Researcher: The target is a DUF2158 domain-containing protein from Janthinobacterium, possibly just one domain of it. The site lies mostly on its strands, and the binder is an antibody Fv.

Target sequence: MKQFHEGDIVRVKCGGPAMTVLCIDGDYFPEEENRTAVFCVYEKDQFLFEQAYPECALDIVRYEDA

Starting Fv: VH: QVQLVQSGAEVKKPGSSVKVSCKASGGSVSDGVYSWVRQAPGQGLEWMGWIRPFRGLTNYAQKFQGRVIITADESSNTAYMELNSLKSEDTAVYYCAKFPFSSDSPLIIAFPLDSDIWGQGTMVTVSS VL: DIVLTQTPLSLPVSLGDQASISCRSSQSVDDPDDPTFLHWYLQKPGQSPKLLIYKVSNRASGVPDRFSGSGSGTDFTLKISRVEAEDLGVYFCSQLTVLPITTFGAGTKLELK

A model of the two together, with the target as the first chain:
């Protein structure tokens, strides 16, 4: 599995807008086989959305450079 | 009506610490992101850090890393900023600002881009 | 880190003048892959900052239409078509997002001649 880090640019595998990784919580889905959530931020309709995704749903678009 | 009320002015000696509180009078401390920003006399605004209490995340400006601790206490509905090892150049007005959101879903939250709320500011004077 | 550079630092005006304040970012703030937004704040004497313009050109609630924001890339402008006494104070451009770093310009003081 790919490792995501804060500031990485990601996208849902089936398509969608680029999103920024805010944080990762390895135990957000404690009842699931894929426990890790990646919290992503994107803009839509004058709102800034923050949404949790399972790791397996996301692809890297651009790693955050140091 | 949501308001942020900050603790009162403080006079501190160099080398000491200050802890400023920021209490929300409506809503929950967990339904927003809190930023701490300071303003030295006659100077501009300087961001210090933020806390996302609903995620348990903090982030600090590089300049303050190691000296600042930002916390939130859900039972008292209060955010805190502690600045350690005070110097005279830390003399400033310290503001908290809340960026509220609806917290009905743990998976999806939305921040209206035009809804930030600022506290009244707390003057901290550092002098020997 | 993004640096926001405001010009001028002081802008003396007469009531009824047009005013124009510039903010330049060290990095583009309209990258579609990096959702960073530029805002404008007004701080009146003895008060906390108040949001004036969000996302470059959108007026916050209750902000008169004599205020307008524009720009793209690295260059942004706030304009006041007719300065009124209640407009005096310090104007800051800012990056206020969910990204880990929030940055303010040094401010532009709008003051009477």
């Amino acid at each position: 599995m790919k490792q995501f880090h804060e500031g990485d640019i990601v996208r849902v595998k089936c398509g969608g807008p680029a999103m920024t990784v805010l944080c990762i919580d390895g135990d957000y889905f404690p009842e699931e086989e894929n426990r890790t959530a990646v919290f992503c931020v994107y803009e839509k309709d004058q709102f800034l959305f923050e949404q949790a995704y399972p790791e397996c749903a996301l692809d890297i678009v651009r790693y955050e450079d140091a | 009506q949501v308001q942020l009320v900050q603790s009162g002015a403080e006079v501190k000696k160099p080398g000491s610490s200050v802890k400023v509180s920021c209490k929300a009078s409506g809503g929950s401390v967990s339904d927003g992101v809190y930023s701490w920003v300071r303003q030295a006399p006659g100077q501009g605004l300087e961001w210090m850090g933020w806390i996302r209490p609903f995620r348990g995340l903090t982030n600090y400006a590089q300049k303050f890393q190691g000296r600042v601790i930002i916390t939130a206490d859900e039972s008292s509905n209060t955010a805190y900023m502690e600045l350690n090892s005070l110097k005279s150049e830390d003399t400033a007005v310290y503001y908290c600002a809340k960026f509220p959101f609806s917290s009905d879903s743990p998976l999806i939250i939305a921040f209206p881009l035009d809804s930030d709320i600022w506290g009244q500011g707390t003057m901290v004077t550092v002098s020997s | 880190d993004i640096v926001l550079t405001q010009t001028p630092l002081s802008l003396p005006v007469s009531l009824g003048d047009q005013a124009s304040i510039s903010c330049r970012s060290s990095q583009s703030v309209d990258d579609p892959d990096d959702p960073t937004f530029l805002h404008w704040y007004l701080q009146k004497p003895g008060q906390s900052p108040k949001l004036l313009i969000y996302k470059v050109s959108n007026r916050a609630s209750g902000v008169p239409d004599r205020f307008s924001g524009s720009g793209s890339g690295t260059d942004f402008t706030l304009k006041i078509s007719r300065v009124e006494a209640e407009d005096l104070g310090v104007y800051f451009c800012s990056q206020l997002t969910v990204l880990p770093i929030t940055t303010f310009g040094a401010g532009t003081k709008l003051e009477l001649k």

Modeller: All structures and binding changes here are computed predictions, not measurements. Numbering is sequential along each chain. Binder residues carry VH or VL, and the rest are the target's.

Researcher: What does VH Leu107Asn do? This CDR-H3 leucine touches Tyr28 and Phe29, and its backbone hydrogen-bonds with Ala52.

Modeller: It is expected to hurt badly. No reliable pose emerges, perhaps because this parent sequence depends on that nonpolar contact.

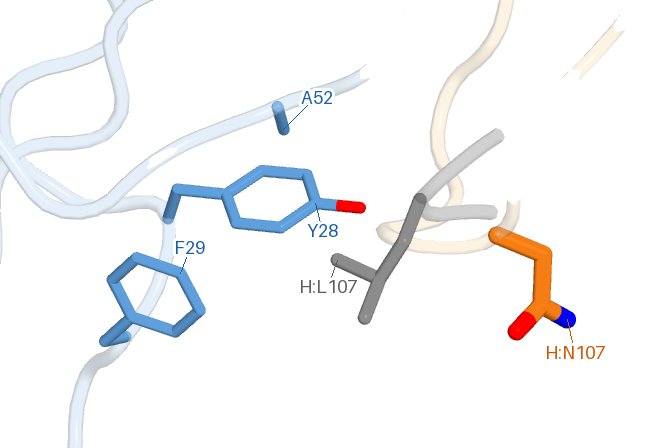
VH Leu107Asn near Tyr28, Phe29 and Ala52, with the old side chain gray, the new one orange and target residues blue. Dashes in these pictures mark polar contacts in a single prediction; the discussion ignores those that don't recur across predictions.

Researcher: What about VH Ile109Tyr with VH Phe111Asn? The old residues lie against Glu50 and Leu48 respectively, pairing backbones with them.

Modeller: This variant is expected to hurt severely, and its placement is uncertain. Either change could disturb the strand-like pairing of CDR-H3 with the target.

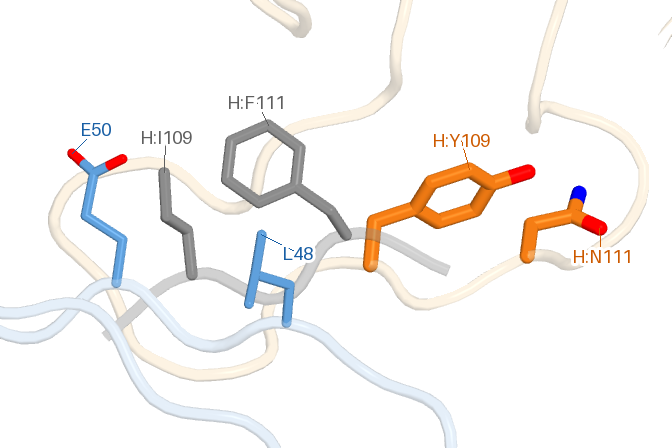
VH Ile109Tyr and VH Phe111Asn, overlaid on the parent pose by Leu48 and Glu50.

Researcher: And VH Phe111Leu alone, at that Leu48 contact?

Modeller: It is expected to hurt, with no dependable pose. Leucine is still hydrophobic, so the ring's size or flat shape probably matters.

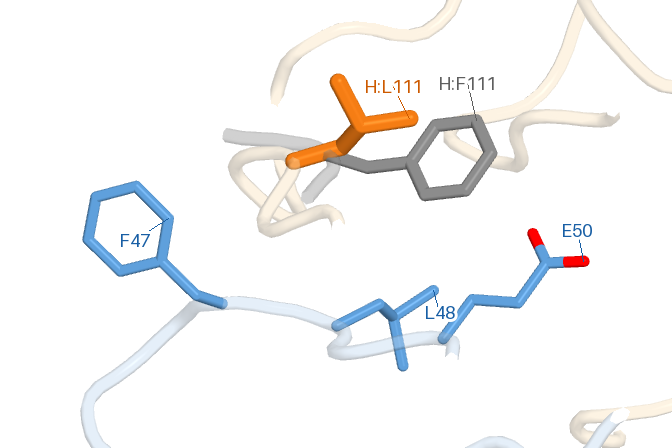
VH Phe111Leu beside Phe47, Leu48 and Glu50.

Researcher: Take VH Pro112Leu with VL Asp34Val. The proline rests on Phe47, while the CDR-L1 aspartate grazes Thr20.

Modeller: Together they are expected to hurt, leaving the pose unresolved. Proline may usefully stiffen the loop, but either change could be responsible.

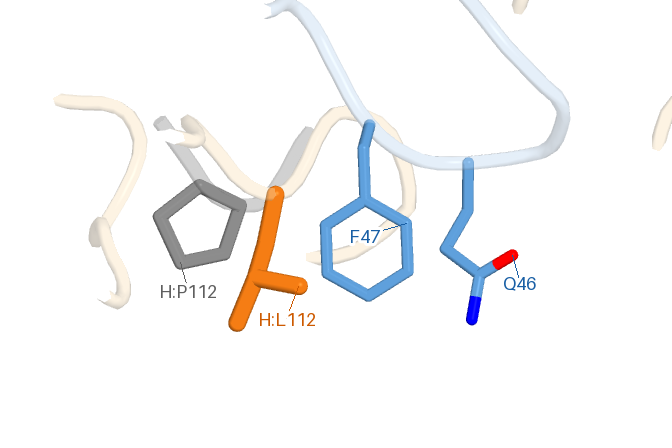
VH Pro112Leu near Gln46 and Phe47.

Researcher: How does VL Pro100Phe fare? That CDR-L3 proline has no consistent target contact.

Modeller: It is expected to help, and joins the parent sequence. The ring reaches Leu48, plausibly burying more nonpolar surface. VH Leu113 also gains Leu48, VH Leu57 gains Leu22 and VL Leu99 gains Val41, though VH Leu107 leaves Phe29.

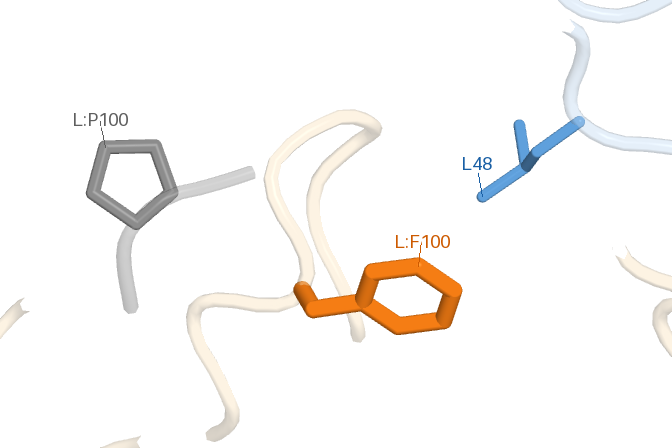
VL Pro100Phe by Leu48, with the old binder overlaid on the new pose.

Researcher: Consider VH Arg55Lys, VL Lys55Val and VL Leu99Ala. The CDR-H2 arginine touches Phe39 and forms a salt bridge with Glu50. The CDR-L2 lysine bridges to Glu43 and hydrogen-bonds to Gln46, and the leucine covers Thr20, Leu22 and Val41.

Modeller: The set is expected to hurt greatly. No trustworthy pose results. Removing a charge pair while shrinking a hydrophobic side chain could explain it, though the effects are inseparable.

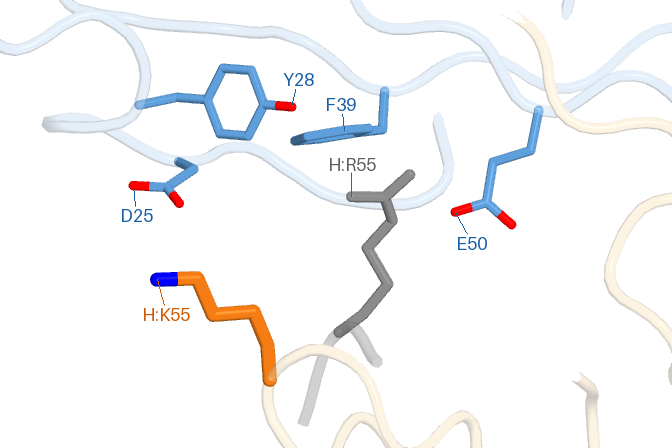
VH Arg55Lys, overlaid on the parent pose near Phe39 and Glu50.

Researcher: What about VL Tyr54Arg, where a framework tyrosine leans on Gln46?

Modeller: That alone is expected to hurt badly, with no settled pose. A flexible, charged side chain may lack the ring's support for Gln46 or the neighbouring binder loops.

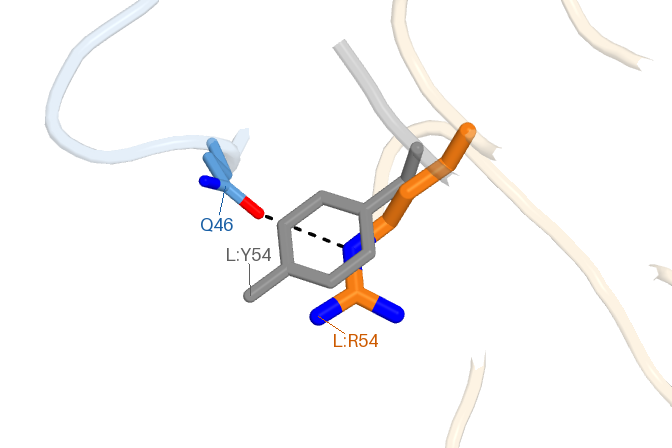
VL Tyr54Arg beside Gln46.

Researcher: Now take VH Ile108Thr, Phe111Gln and Leu113Ser. VH Ile108 meets Gln51, VH Phe111 pairs with Leu48, and VH Leu113 touches Gln46 and Leu48, with a backbone bond to Gln46.

Modeller: They are expected to hurt heavily, and the binder cannot be placed reliably. Polar replacements can still make backbone bonds, but probably shield them less well and leave Leu48 exposed.

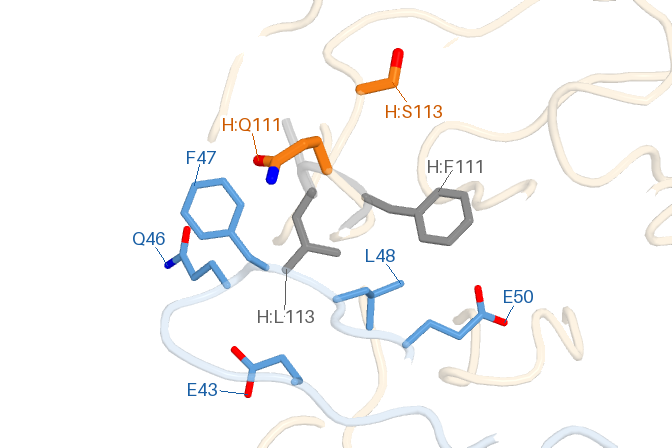
VH Phe111Gln and VH Leu113Ser along Gln46, Phe47 and Leu48.

Researcher: And VH Arg55Phe with VL Leu99Tyr? The arginine holds Phe39 and Glu50, the leucine Thr20, Leu22 and Val41.

Modeller: This pair is expected to hurt a great deal. The phenylalanine touches Leu22, Cys23, Phe39 and Glu50 but cannot form a salt bridge. The tyrosine hydrogen-bonds to the Leu22 backbone yet loses Val41. VH Arg52 also leaves Leu22, so the added contacts apparently fail to repay the losses.

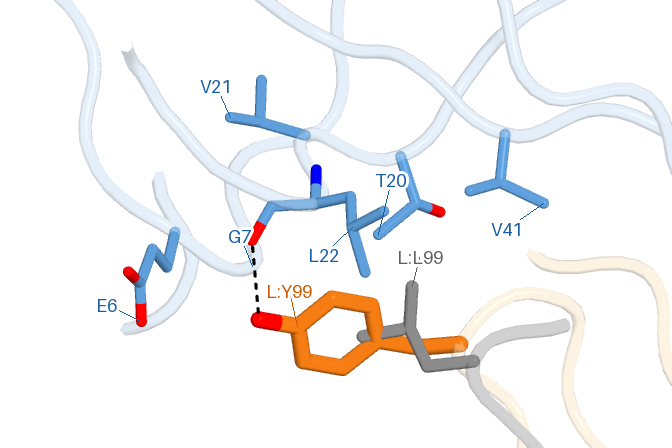
VL Leu99Tyr among Thr20, Leu22 and Val41.

Researcher: What of VH Arg52Tyr with VH Ala110Met? This CDR-H2 arginine touches Leu22 and bridges to Glu50, and the alanine meets Phe49.

Modeller: The variant is expected to help and becomes the parent sequence. Tyrosine lies against Leu22 and Glu50, hydrogen-bonding to the latter, while methionine spans Phe47 and Phe49. VL Asp33 gains a salt bridge with Arg62, and VL Asp34 reaches Ile9. Either change may improve the fit, with VH Arg55 still balancing Glu50's charge.

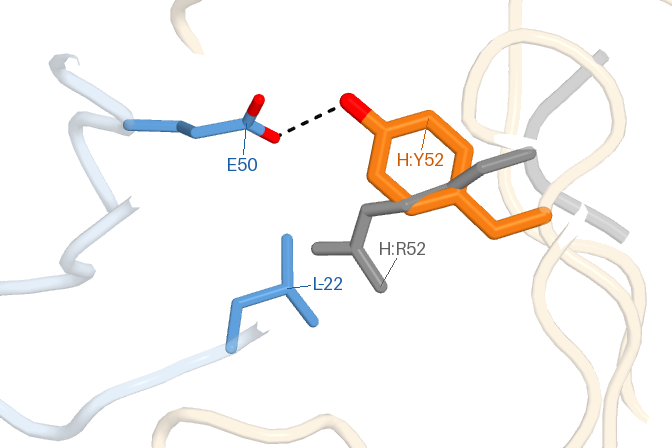
VH Arg52Tyr beside Leu22 and Glu50.

Researcher: How about VH Leu57Phe with VL Leu99Glu? Both leucines touch Leu22, the former also Cys23 and the latter Thr20.

Modeller: They are expected to hurt sharply, giving no credible pose. Burying a carboxylate beside Leu22 is probably costly, and the ring might crowd the same patch.

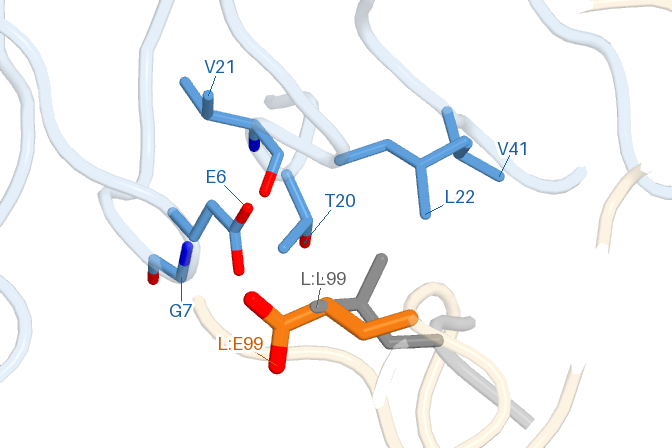
VL Leu99Glu near Glu6, Thr20 and Leu22.

Researcher: What does VH Arg55Glu alone do to the Phe39 contact and Glu50 salt bridge?

Modeller: It is expected to hurt. Glutamate still touches Phe39 but puts a negative charge beside Glu50, suggesting repulsion. CDR-L1 also loses its salt bridges to Arg11 and Arg62.

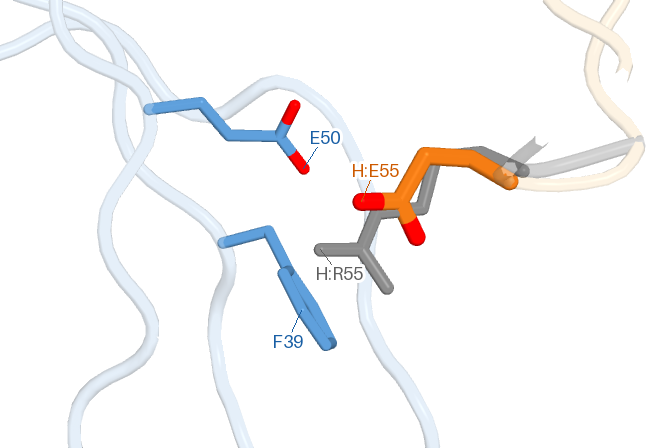
VH Arg55Glu next to Phe39 and Glu50.

Researcher: And VH Arg55Ile with VH Ile109Leu? Both old residues engage Glu50, the arginine by charge and the isoleucine by packing and backbone bonding.

Modeller: This variant is expected to hurt badly. The leucine preserves those contacts, but VH Ile55 keeps only Phe39. Losing the Glu50 salt bridge is a plausible cause, alongside lost links from VL Asp31 to Arg62 and VL Asp33 to Arg11.

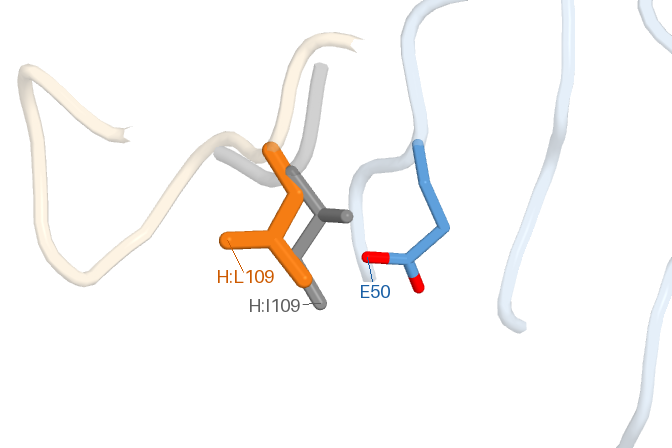
VH Ile109Leu against Glu50.

Researcher: Consider VH Ser30Asn, VH Leu107Asn and VL Val98Leu. The CDR-H1 serine has no lasting contact, the leucine now just brushes Glu50 and Gln51, and the CDR-L3 valine touches Thr20 and Val41.

Modeller: Together they are expected to help, and all enter the parent sequence. VH Asn30 stays off the target. VH Asn107 nestles against Tyr28, hydrogen-bonds to it and pairs backbones with Ala52. VL Leu98 additionally reaches Tyr42, while VH Phe99 gains Leu48 and VL Phe100 gains Leu22.

Asparagine's effect may depend on context, since the leucine has little contact left to lose here. Its companions could also supply the benefit.

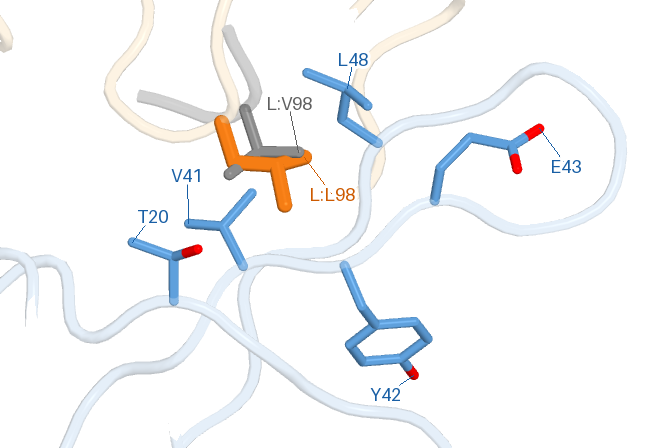
VL Val98Leu among Thr20, Val41 and Tyr42.

Researcher: What about VH Phe111Gly, at the residue that covers and pairs with Leu48?

Modeller: It is expected to hurt severely. Glycine only skims Gln46 and Phe47, and the Leu48 pairing disappears. VH Asn107 now bonds with the Glu50 backbone and loses its Tyr28 hydrogen bond, suggesting that the loop slips without its aromatic anchor.

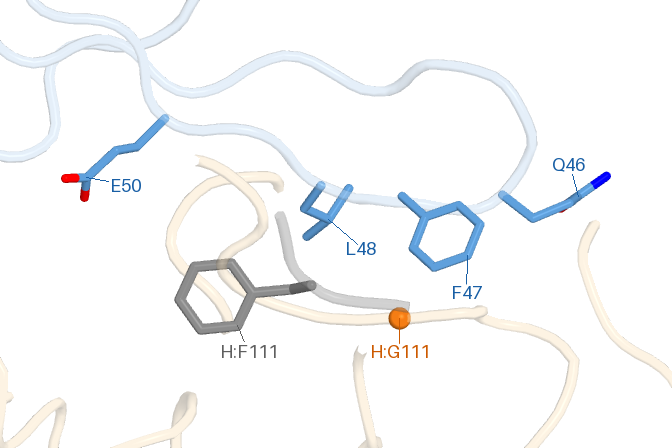
VH Phe111Gly near Gln46, Phe47 and Leu48.

Researcher: And VH Leu113Ile with VL Asp34Ile? The leucine pairs with Gln46 and touches Leu48, and the aspartate meets Ile9.

Modeller: The combination is expected to hurt. Those contacts persist, with VH Ile113 adding Phe47 and VL Ile34 adding Ala18. VL Phe100 leaves Leu22, but the contacts offer no clear explanation.

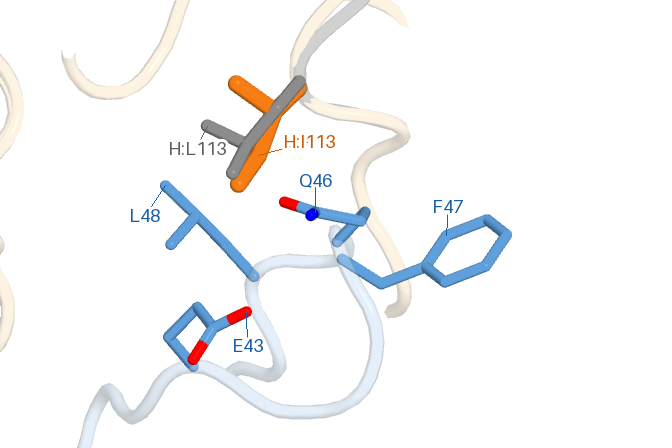
VH Leu113Ile beside Gln46, Phe47 and Leu48.

Researcher: What about VH Tyr52His, Arg55Tyr and Pro112Leu? The tyrosine touches Leu22 and hydrogen-bonds to Glu50, the arginine holds Phe39 and Glu50, and the proline meets Phe47.

Modeller: They are expected to hurt greatly. VH His52 and VH Tyr55 both hydrogen-bond to Glu50, and VH Leu112 retains Phe47. However, the salt bridge is gone, and Leu22 loses contact with VH position 52 and VL Phe100. Hydrogen bonds may be too little compensation.

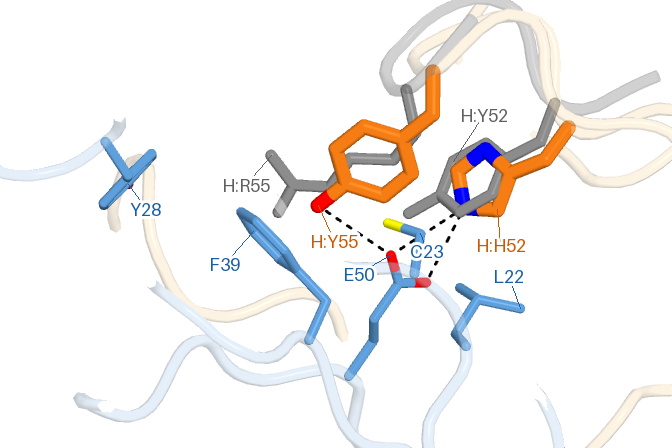
VH Tyr52His and VH Arg55Tyr around Leu22, Phe39 and Glu50.

Researcher: Which design comes out best?

Modeller: The one carrying VH Ser30Asn, Arg52Tyr, Leu107Asn and Ala110Met, plus VL Val98Leu and Pro100Phe. It is predicted to bind far better than the start, with a confidently modelled interface.

Final Fv: VH: QVQLVQSGAEVKKPGSSVKVSCKASGGSVNDGVYSWVRQAPGQGLEWMGWIYPFRGLTNYAQKFQGRVIITADESSNTAYMELNSLKSEDTAVYYCAKFPFSSDSPNIIMFPLDSDIWGQGTMVTVSS VL: DIVLTQTPLSLPVSLGDQASISCRSSQSVDDPDDPTFLHWYLQKPGQSPKLLIYKVSNRASGVPDRFSGSGSGTDFTLKISRVEAEDLGVYFCSQLTLLFITTFGAGTKLELK

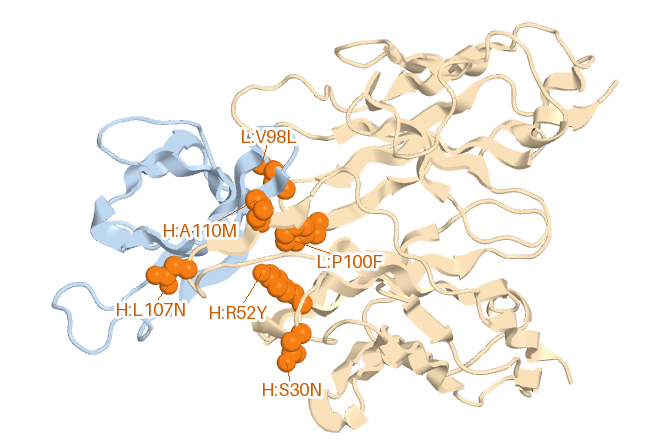
The whole final complex, with the target pale blue, the binder pale orange and changed side chains as orange spheres.

Researcher: What does this target want from a binder?

Modeller: The predictions favor a CDR-H3 that pairs backbones with Gln46, Leu48, Glu50 and Ala52, anchored by VH Phe111. They favor hydrophobic cover over Leu22, Val41 and Leu48 from VL Leu98, Leu99 and Phe100 and VH Leu57 and Leu113, with VH Met110 and Pro112 against Phe47. Glu50 suits the positive VH Arg55 beside the hydrogen-bonding VH Tyr52. Around the rim, the best design keeps VL Tyr54 on Gln46, VL Lys55 by Glu43 and CDR-L1 aspartates facing Arg11 and Arg62.

The predictions disfavor replacing VH Phe111 or VL Tyr54, or putting a negative charge beside Glu50. Less certainly, since those changes come in groups, they argue against stripping VH position 55 of its charge or making the hydrophobic centre polar.